# Fitting a nanobody to a greasy, basic helix-turn-helix surface

The target is a helix-turn-helix domain-containing protein, a member of a fold family best known for binding DNA. The binder is a nanobody, a single antibody domain that reaches its target through three loops, CDR1 to CDR3. Residues are numbered sequentially along each chain as shown.

Target sequence: MSEELAIARRAVQLYAETHPRPVHVTQTQAAEMLGITARTVHTLVRTGKLKLNGLGRIPIAQIDELIAARNA

Starting binder sequence: EVQLLESGGGLVQAGDSLRLSCAASGRTRRTLFMGWFRQAPGKEREFVAAILWEFDIPYYADSVKGRFTISRDNAKNTVYLQMNSLKPEDTAIYYCAAQRYGAGGEPEEPEKYAYWGQGTQVTVSS

Predicted starting complex, target first:
Amino acid sequence: MSEELAIARRAVQLYAETHPRPVHVTQTQAAEMLGITARTVHTLVRTGKLKLNGLGRIPIAQIDELIAARNA
Amino acid sequence: EVQLLESGGGLVQAGDSLRLSCAASGRTRRTLFMGWFRQAPGKEREFVAAILWEFDIPYYADSVKGRFTISRDNAKNTVYLQMNSLKPEDTAIYYCAAQRYGAGGEPEEPEKYAYWGQGTQVTVSS
């Protein structure tokens, strides 16, 4: 493992340990997490397959449910 | 990985209907889009229709909207293309294709589809 990769891994680990997961995410963040395009996320919101909260963001639990279902 | 097997092609008259099927096997749970492209002689391959598999959301090329219907049977891992009001311009080899999660593609982008069937010929005579 290269030194740069090891440093990056440690930085991600430290960040995760000191920064709680967000309660909700933007549509762009959801696209990155789901491995799809922002256009596809927009379609999922428009069709009611993903729901926005009162702040116009996607509660992270919905993302977790989709990832879990994909792996089931 | 994923294997795709098309069926249902043939020779029909203008105005007729035809139904294509594509059965998927292998590791199908990671399928994002599944759908159809076509290629006529001397032309580039073009998008026809796709379905966002997990959510059953269809997408169509403008040239086939209102005439073609894509659907899926999740239990059979099969996508269907119902082609109504066929025209001679619909004559082509029709390919089933699948795009995985993570490819980062739109439904109409053939370069984002990793899995392709062998193709089935549809010929519409005037």

The site poses a mixed chemical problem. The target's Leu44 and Leu66 offer greasy surface, and Thr40, Thr43 and Thr47 add small, partly polar side chains. Around them sit the positive charges of Arg39, Lys49 and Arg70, while Gly35, Ile36 and Thr37 form an exposed loop. A binder has to cover the greasy parts without leaving the charged and polar groups unanswered.

In the starting binder, CDR2 lies over the leucines and threonines through Leu52, Phe55 and Ile57. CDR3 covers the loop and Arg39 through Tyr101, Gly102, Glu106, Pro107 and Glu108. CDR1 adds Arg29 and Leu32 at the edge.

Structures and outcomes alike are computed from modelled complexes of target and binder; nothing here is measured. Each mutant is compared with the baseline, the best design so far, which at first is the starting binder.

## p.Tyr101Gly

The edit sits in CDR3, where the binder's Tyr101 packs against the target's Ile36 and Arg70. Glycine replaces the aromatic ring with no side chain at all.

Status of p.Tyr101Gly: predicted affinity diminished versus the baseline, which stays as it is. The model gives no trustworthy placement for Gly101. The likely reason is the loss of the ring's packing surface.

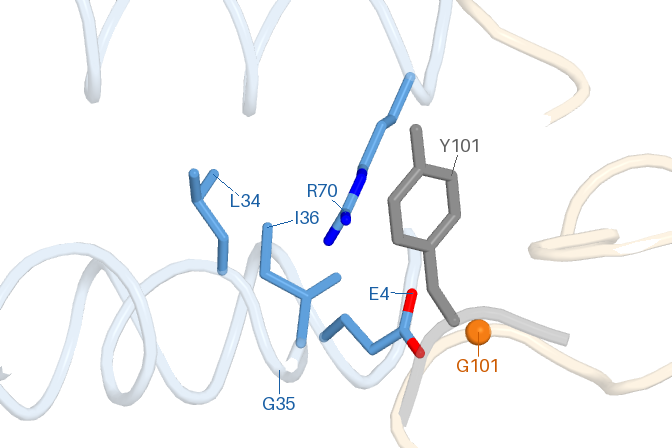
Close-up of p.Tyr101Gly, old side chain gray and new residue orange, with the target's Ile36, Arg70 and neighbouring residues in blue. Here and below, any dashes link polar atoms that lie close in one sampled model; the text follows the consensus of the predictions, so the two can differ.

## p.Arg29His/p.Glu106Gln

Arg29, in CDR1, hydrogen-bonds to the backbone of the target's Ala72 and rests against it. Glu106, in CDR3, hydrogen-bonds to the target's Thr37 and forms a salt bridge with its Arg39. Histidine is a smaller, more weakly basic group; glutamine keeps glutamate's size but drops its charge.

Introducing p.Arg29His/p.Glu106Gln into the binder is predicted to lower its affinity for the target, and the baseline stands. Neither new residue is placed reliably. Losing the negative charge opposite Arg39 may contribute, but the pair can't be separated.

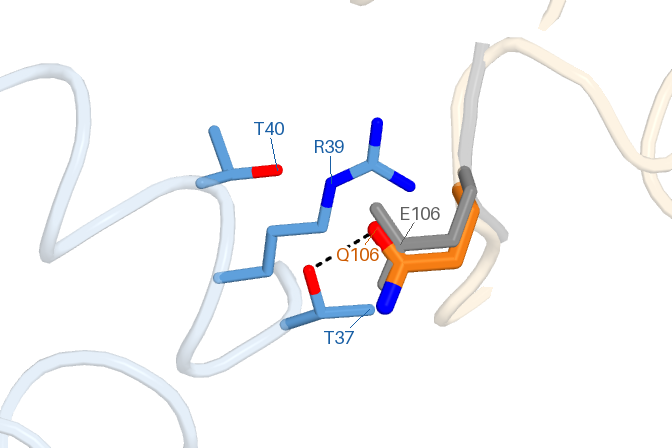
Close-up of p.Glu106Gln with the target's Thr37, Arg39 and Thr40.

## p.Leu32Ile/p.Glu106Tyr

Leu32, in CDR1, packs on the target's Ile36. Its change to isoleucine is a modest reshaping of a greasy side chain. At position 106, tyrosine replaces the acid that pairs with the target's Arg39 by a large, neutral ring.

The binder bearing p.Leu32Ile/p.Glu106Tyr is predicted to underperform the baseline by a wide margin, so neither edit is kept. The modelled contacts of both residues are too uncertain to read. The missing acid is the more obvious suspect, though the mutant doesn't prove it.

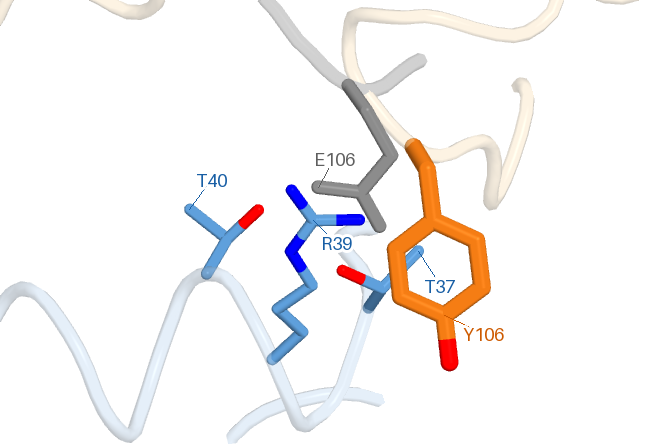
Close-up of p.Glu106Tyr with the target's Thr37, Arg39 and Thr40.

## p.Leu32Phe/p.Gly104Asp

Position 32 now receives a larger, aromatic side chain in place of the leucine on Ile36. In CDR3, Gly104 makes only marginal contact with the target's Gly35 and Thr37, and aspartate gives it a charged side chain.

Status of p.Leu32Phe/p.Gly104Asp: computed affinity diminished versus the baseline, which is unchanged. The model can't settle either residue against the target. The contacts don't show which edit is responsible.

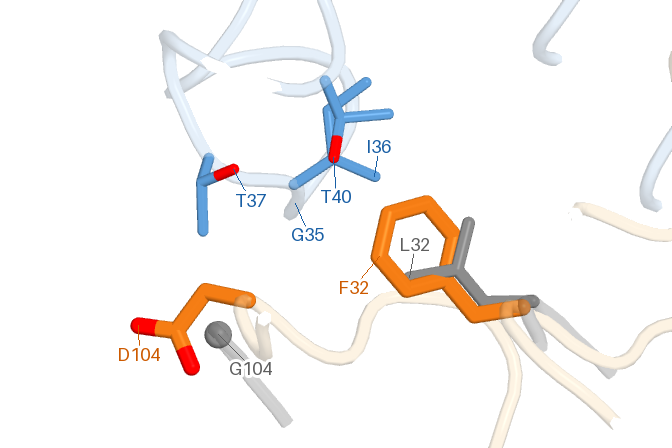
Close-up of p.Leu32Phe/p.Gly104Asp, the mutant laid onto the earlier design's pose, with the target's Gly35, Ile36, Thr37 and Thr40.

## p.Gly102Ala

Gly102, in CDR3, shares a backbone-to-backbone hydrogen bond with the target's Gly35. Alanine adds a single methyl group.

Introducing p.Gly102Ala into the binder is predicted to keep its affinity for the target about the same, and the baseline retains glycine. Ala102 has no lasting contact with the target, and Arg29 loses its packing on the target's Ala72. The contacts don't explain why the prediction holds steady despite these losses.

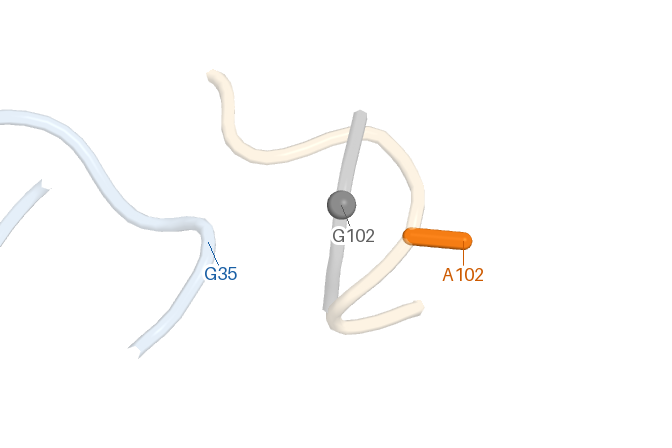
Close-up of p.Gly102Ala with the target's Gly35.

## p.Phe55Glu

In CDR2, the binder's Phe55 packs on the target's Leu44, Lys49 and Leu66. The edit trades a large greasy ring for a negatively charged side chain.

The binder bearing p.Phe55Glu is predicted to outperform the baseline, and it becomes the new one. Glu55 still packs on Leu44, and Tyr59 gains packing on the target's Arg39. Leu52 loses its contact with Thr40, and Ile57 its contact with Thr43. An acid plausibly suits a neighbourhood containing the positive Lys49, though no salt bridge appears in the model.

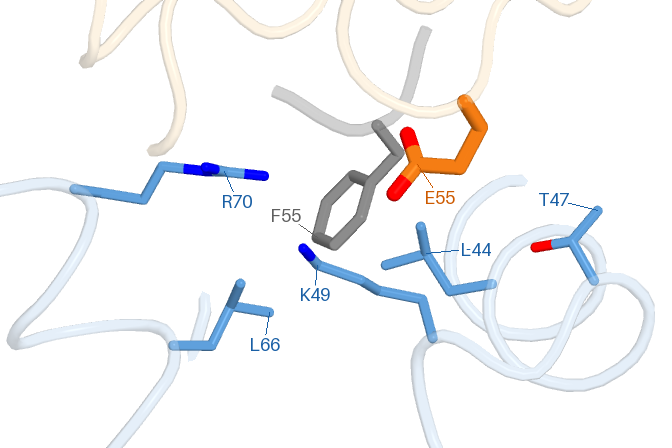
Close-up of p.Phe55Glu with the target's Leu44, Thr47, Lys49, Leu66 and Arg70.

## p.Tyr101Ser/p.Glu106Asp

Both edits fall in CDR3. Serine replaces the ring on the target's Ile36 and Arg70 with a small polar group. Aspartate keeps the negative charge facing Thr37 and Arg39, but on a shorter side chain.

Status of p.Tyr101Ser/p.Glu106Asp: predicted affinity greatly diminished versus the baseline, which carries on with Tyr101 and Glu106. Neither replacement has a dependable modelled position. Lost aromatic surface and shortened reach are both plausible causes, and the pair leaves them entangled.

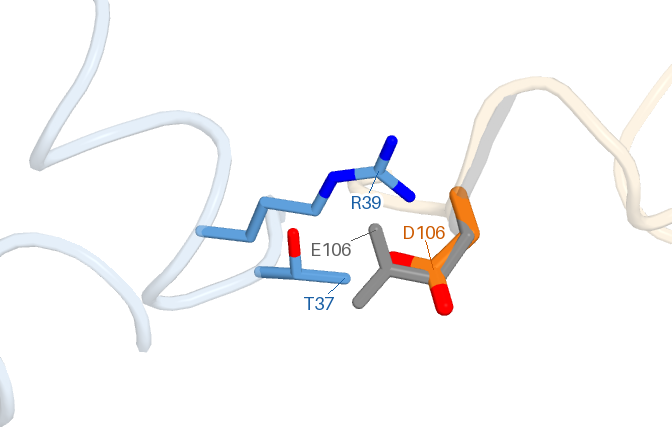
Close-up of p.Glu106Asp, the mutant laid onto the earlier design's pose, with the target's Thr37 and Arg39.

## p.Leu32Ala/p.Glu54Gln

In the current baseline, Leu32 packs on the target's Ile36 and Thr40, while Glu54, in CDR2, has no steady contact. Alanine trims the first side chain; glutamine removes the charge from the second at nearly the same size.

Introducing p.Leu32Ala/p.Glu54Gln into the binder is predicted to raise its affinity for the target, and both edits enter the baseline. Ala32 makes no steady contact. Gln54 hydrogen-bonds through its side chain to the backbone of the target's Leu66 and Arg70, and packs on Ala69. Leu52 gains Thr40 and Leu44, and Ile57 gains Thr43. Arg29, Tyr59 and Gly104 each lose a contact. The new polar contacts at Gln54 offer a likely reason, but the edits were never tested apart.

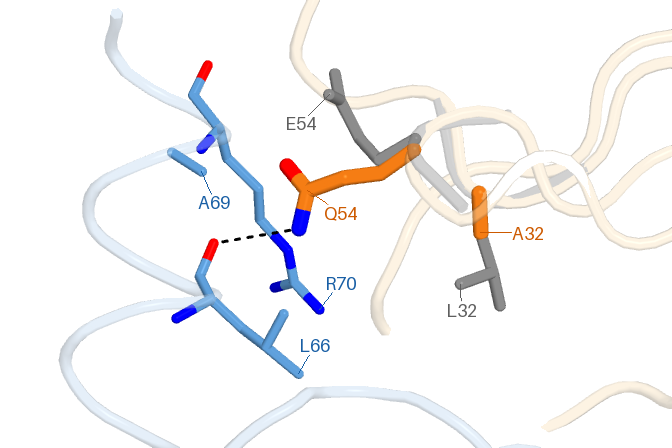
Close-up of p.Leu32Ala/p.Glu54Gln, the old binder laid onto the new pose, with the target's Leu66, Ala69 and Arg70.

## p.Glu55Val/p.Tyr59Pro

Glu55 now packs on the target's Leu44 and Lys49, and Tyr59, also in CDR2, only grazes Thr40 and Thr43. Valine makes position 55 greasy and neutral, while proline brings a rigid ring to position 59.

The binder bearing p.Glu55Val/p.Tyr59Pro is expected to underperform the baseline severely, and neither edit is carried forward. No reliable contacts emerge for either residue. Loss of the acid near Lys49 and proline's stiffness could each matter.

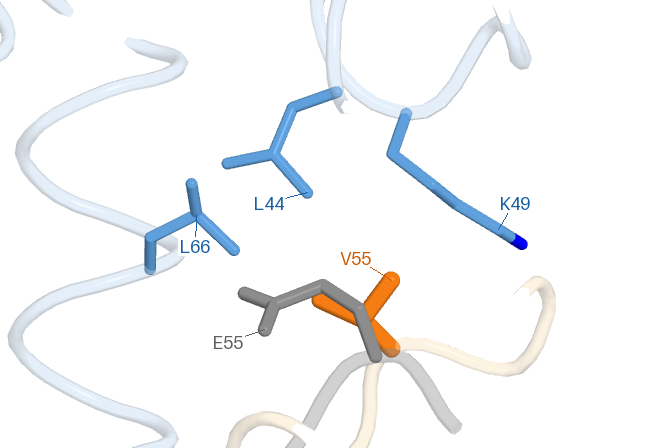
Close-up of p.Glu55Val with the target's Leu44, Lys49 and Leu66.

## p.Gly104Thr/p.Gly105Leu

These neighbouring CDR3 glycines both make slight contact with the target's Thr37. The edits give one a small polar side chain and the other a bulky greasy one.

Status of p.Gly104Thr/p.Gly105Leu: modelled affinity far below the baseline, which keeps both glycines. The new side chains can't be placed with confidence. Added bulk in a flexible, glycine-rich stretch may be poorly tolerated, but the mutant can't say at which position.

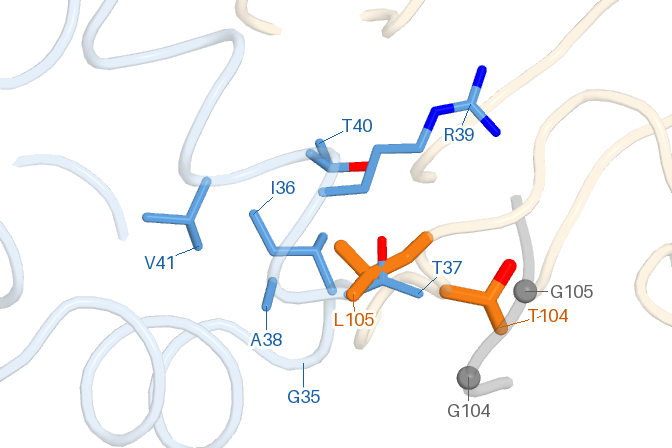
Close-up of p.Gly104Thr/p.Gly105Leu, the mutant laid onto the earlier design's pose, with the target's Gly35, Ile36, Thr37, Arg39 and neighbouring residues.

## p.Tyr59Thr/p.Gly104Phe

Tyr59 still touches the target's Thr40 and Thr43 only lightly, and Gly104 does the same at Thr37. Threonine shrinks the first side chain; phenylalanine puts a large aromatic ring at the second.

Introducing p.Tyr59Thr/p.Gly104Phe into the binder is predicted to raise its affinity for the target, and both edits join the baseline. Thr59 has just a faint contact with Arg39. Phe104 packs on the target's Glu32, Gly35 and Ile36. This new aromatic surface is the likelier source of the gain, though the edits arrive together.

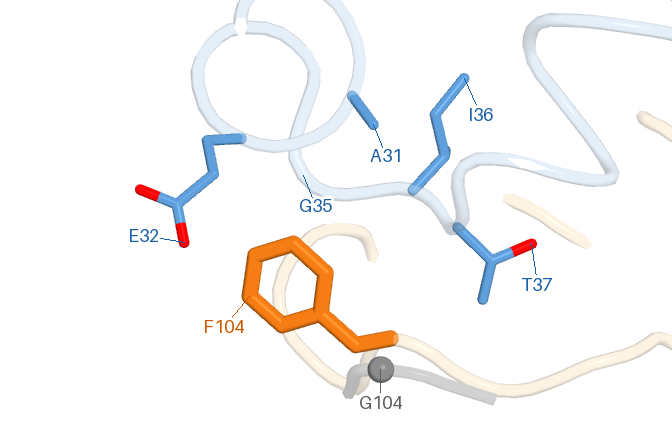
Close-up of p.Gly104Phe with the target's Ala31, Glu32, Gly35, Ile36 and Thr37.

## p.Glu55Tyr

Glu55 packs on the target's Leu44 and Lys49. Tyrosine returns an aromatic ring to this CDR2 position, now with a hydroxyl group.

The binder bearing p.Glu55Tyr is predicted to fall far short of the baseline, so Glu55 stays. The whole pose shifts, and Tyr55 finds no steady partner. Gln54 loses its packing on Ala69, and Tyr101 its hydrogen bond to Arg70. A bulky, neutral ring probably substitutes poorly for the compact acid here.

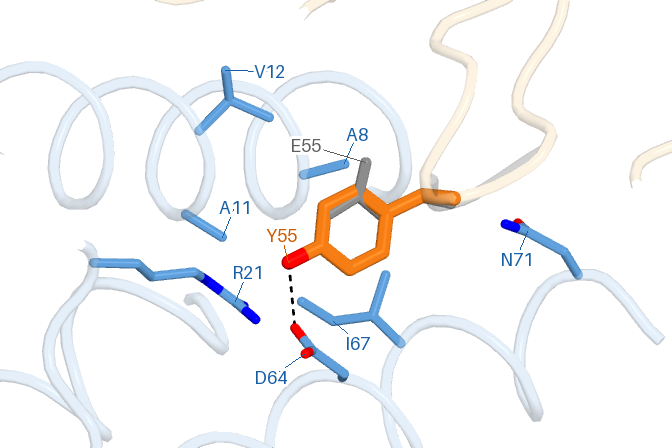
Close-up of p.Glu55Tyr, the old binder laid onto the new pose, with the target's Ala8, Ala11, Val12, Arg21, Asp64, Ile67 and Asn71.

## p.Tyr101Gly/p.Phe104Leu

Tyr101 packs on the target's Ile36 and Arg70 and hydrogen-bonds to Arg70. Phe104 covers Glu32, Gly35 and Ile36. The edits strip away the first side chain and exchange the second ring for a smaller, non-aromatic greasy group.

Status of p.Tyr101Gly/p.Phe104Leu: computed affinity strongly diminished versus the baseline, which retains both rings. The model commits to no clear contacts at either site. Reduced aromatic surface over the loop is a reasonable explanation, with the two shares unresolved.

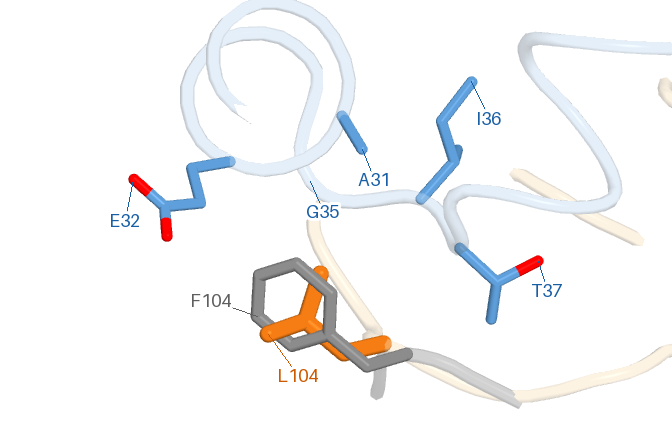
Close-up of p.Phe104Leu with the target's Ala31, Glu32, Gly35, Ile36 and Thr37.

## p.Leu52Gln

Leu52, in CDR2, packs on the target's Thr40 and Leu44. Glutamine is of similar size but polar.

Introducing p.Leu52Gln into the binder is predicted to lower its affinity for the target sharply, and the baseline stands. Gln52 has no well-defined placement. Since this is a lone edit, the loss belongs to position 52, probably because a polar group is a poor match for Leu44.

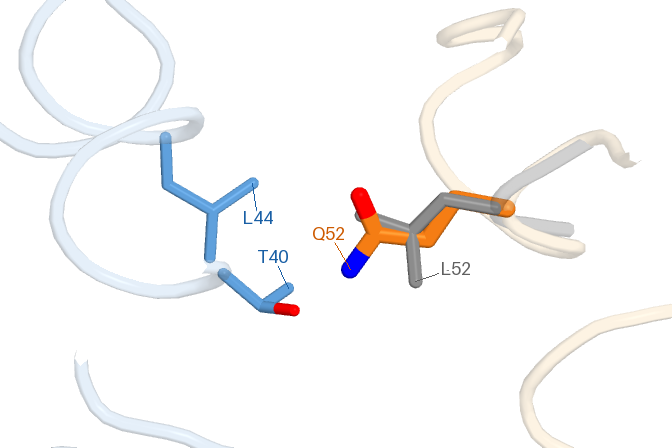
Close-up of p.Leu52Gln, the mutant laid onto the earlier design's pose, with the target's Thr40 and Leu44.

## p.Gly105Asp

Gly105, in CDR3, brushes the target's Thr37. Aspartate adds a short, negatively charged side chain.

The binder bearing p.Gly105Asp is predicted to perform far worse than the baseline, which keeps the glycine. Asp105 can't be positioned reliably. Glycine's small contact doesn't account for so large a drop; a need for its small size or flexibility is one possibility.

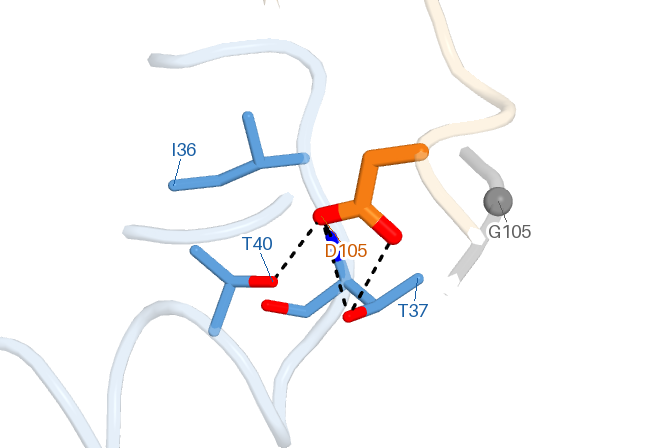
Close-up of p.Gly105Asp with the target's Ile36, Thr37 and Thr40.

## p.Arg29Phe/p.Leu52Pro

Arg29 now has only faint contact with the target's Arg70 and Ala72, while Leu52 still covers Thr40 and Leu44. Phenylalanine replaces a positive charge with a ring, and proline replaces a flexible greasy side chain with a rigid one.

Status of p.Arg29Phe/p.Leu52Pro: predicted affinity much diminished versus the baseline, which is unaltered. Neither residue's contacts can be trusted. Disturbing Leu52 is a likely contributor, given its packing, but position 29 may share the cost.

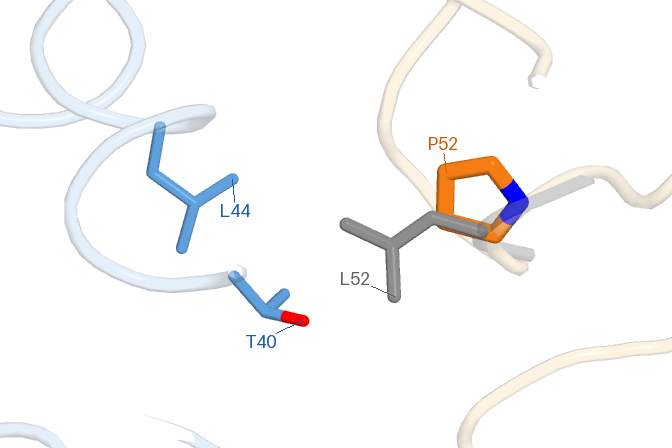
Close-up of p.Leu52Pro, the mutant laid onto the earlier design's pose, with the target's Thr40 and Leu44.

## p.Gln54Pro

Gln54 hydrogen-bonds through its side chain to the backbone of the target's Leu66 and packs on Ala69. Proline has no side-chain group able to form that bond.

Introducing p.Gln54Pro into the binder is predicted to lower its affinity for the target, so Gln54 remains. Pro54 still packs on Ala69, and Trp53 gains packing on Arg70. The bond to Leu66 goes, as does Tyr101's hydrogen bond to Arg70. Lost polar contacts probably outweigh the added packing.

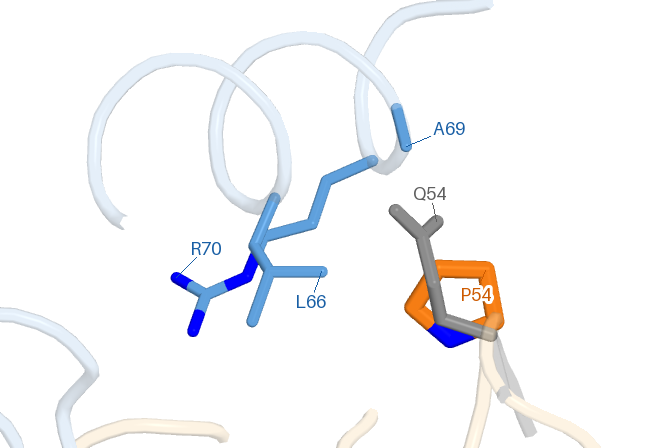
Close-up of p.Gln54Pro with the target's Leu66, Ala69 and Arg70.

## p.Gln54Phe/p.Tyr101Asn

Position 54 trades its polar side chain, bonded to the backbone of the target's Leu66, for a large greasy ring. At position 101, asparagine replaces the ring that packs on Ile36 and Arg70 with a smaller polar group.

The binder bearing p.Gln54Phe/p.Tyr101Asn is predicted to underperform the baseline heavily, and both edits are dropped. The modelled interface is unclear at both positions. Each edit removes a side chain with defined contacts, so the loss can't be assigned to one alone.

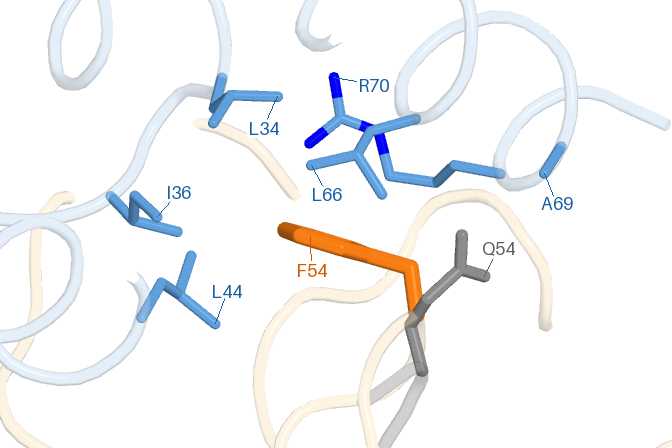
Close-up of p.Gln54Phe with the target's Leu34, Ile36, Leu44, Leu66, Ala69 and Arg70.

## The final binder

The best design is the baseline set by p.Tyr59Thr/p.Gly104Phe. It combines p.Leu32Ala, p.Glu54Gln, p.Phe55Glu, p.Tyr59Thr and p.Gly104Phe, and is predicted to bind far better than the starting binder. Its modelled interface is confident, but real binding remains unknown.

Final binder sequence: EVQLLESGGGLVQAGDSLRLSCAASGRTRRTAFMGWFRQAPGKEREFVAAILWQEDIPTYADSVKGRFTISRDNAKNTVYLQMNSLKPEDTAIYYCAAQRYGAFGEPEEPEKYAYWGQGTQVTVSS

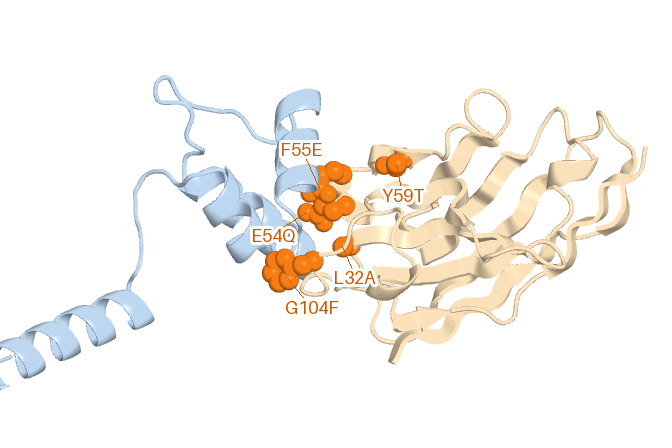
The whole final complex, target pale blue and binder pale orange, with the side chains that differ from the start as orange spheres.

## What this target wants from a binder

The predictions favor a CDR2 that mixes greasy and polar side chains. Position 52 wants a greasy, flexible leucine over the target's Thr40 and Leu44; polar glutamine alone is costly. Ile57, never edited, supports it on Thr43 and Thr47. Position 54 favors glutamine, which reaches the backbone of Leu66, and proline there is unfavorable. Position 55 favors glutamate beside Leu44 and Lys49: it improves on phenylalanine, and tyrosine is strongly disfavored.

In CDR3, the predictions favor keeping Tyr101 against Ile36 and Arg70, since every smaller replacement accompanies a loss, including glycine alone. Phenylalanine at 104 appears to suit the surface around Glu32, Gly35 and Ile36, though its gain came alongside p.Tyr59Thr. Glu106 is best kept opposite Thr37 and Arg39; all its replacements fared worse, but always with a second edit. Glu108, untested, also pairs with Arg39. Gly105 is best left alone, as aspartate is sharply unfavorable, while Gly102 tolerates alanine.

CDR1 gives weaker guidance. Alanine at 32 is compatible with an improved design, so a large greasy group there seems unnecessary. Changes to Arg29 appear only in losing pairs, which leaves its own role open. Overall, the predictions advise against polar groups over Leu44, bulky neutral rings at 55, and the loss of aromatic surface at 101.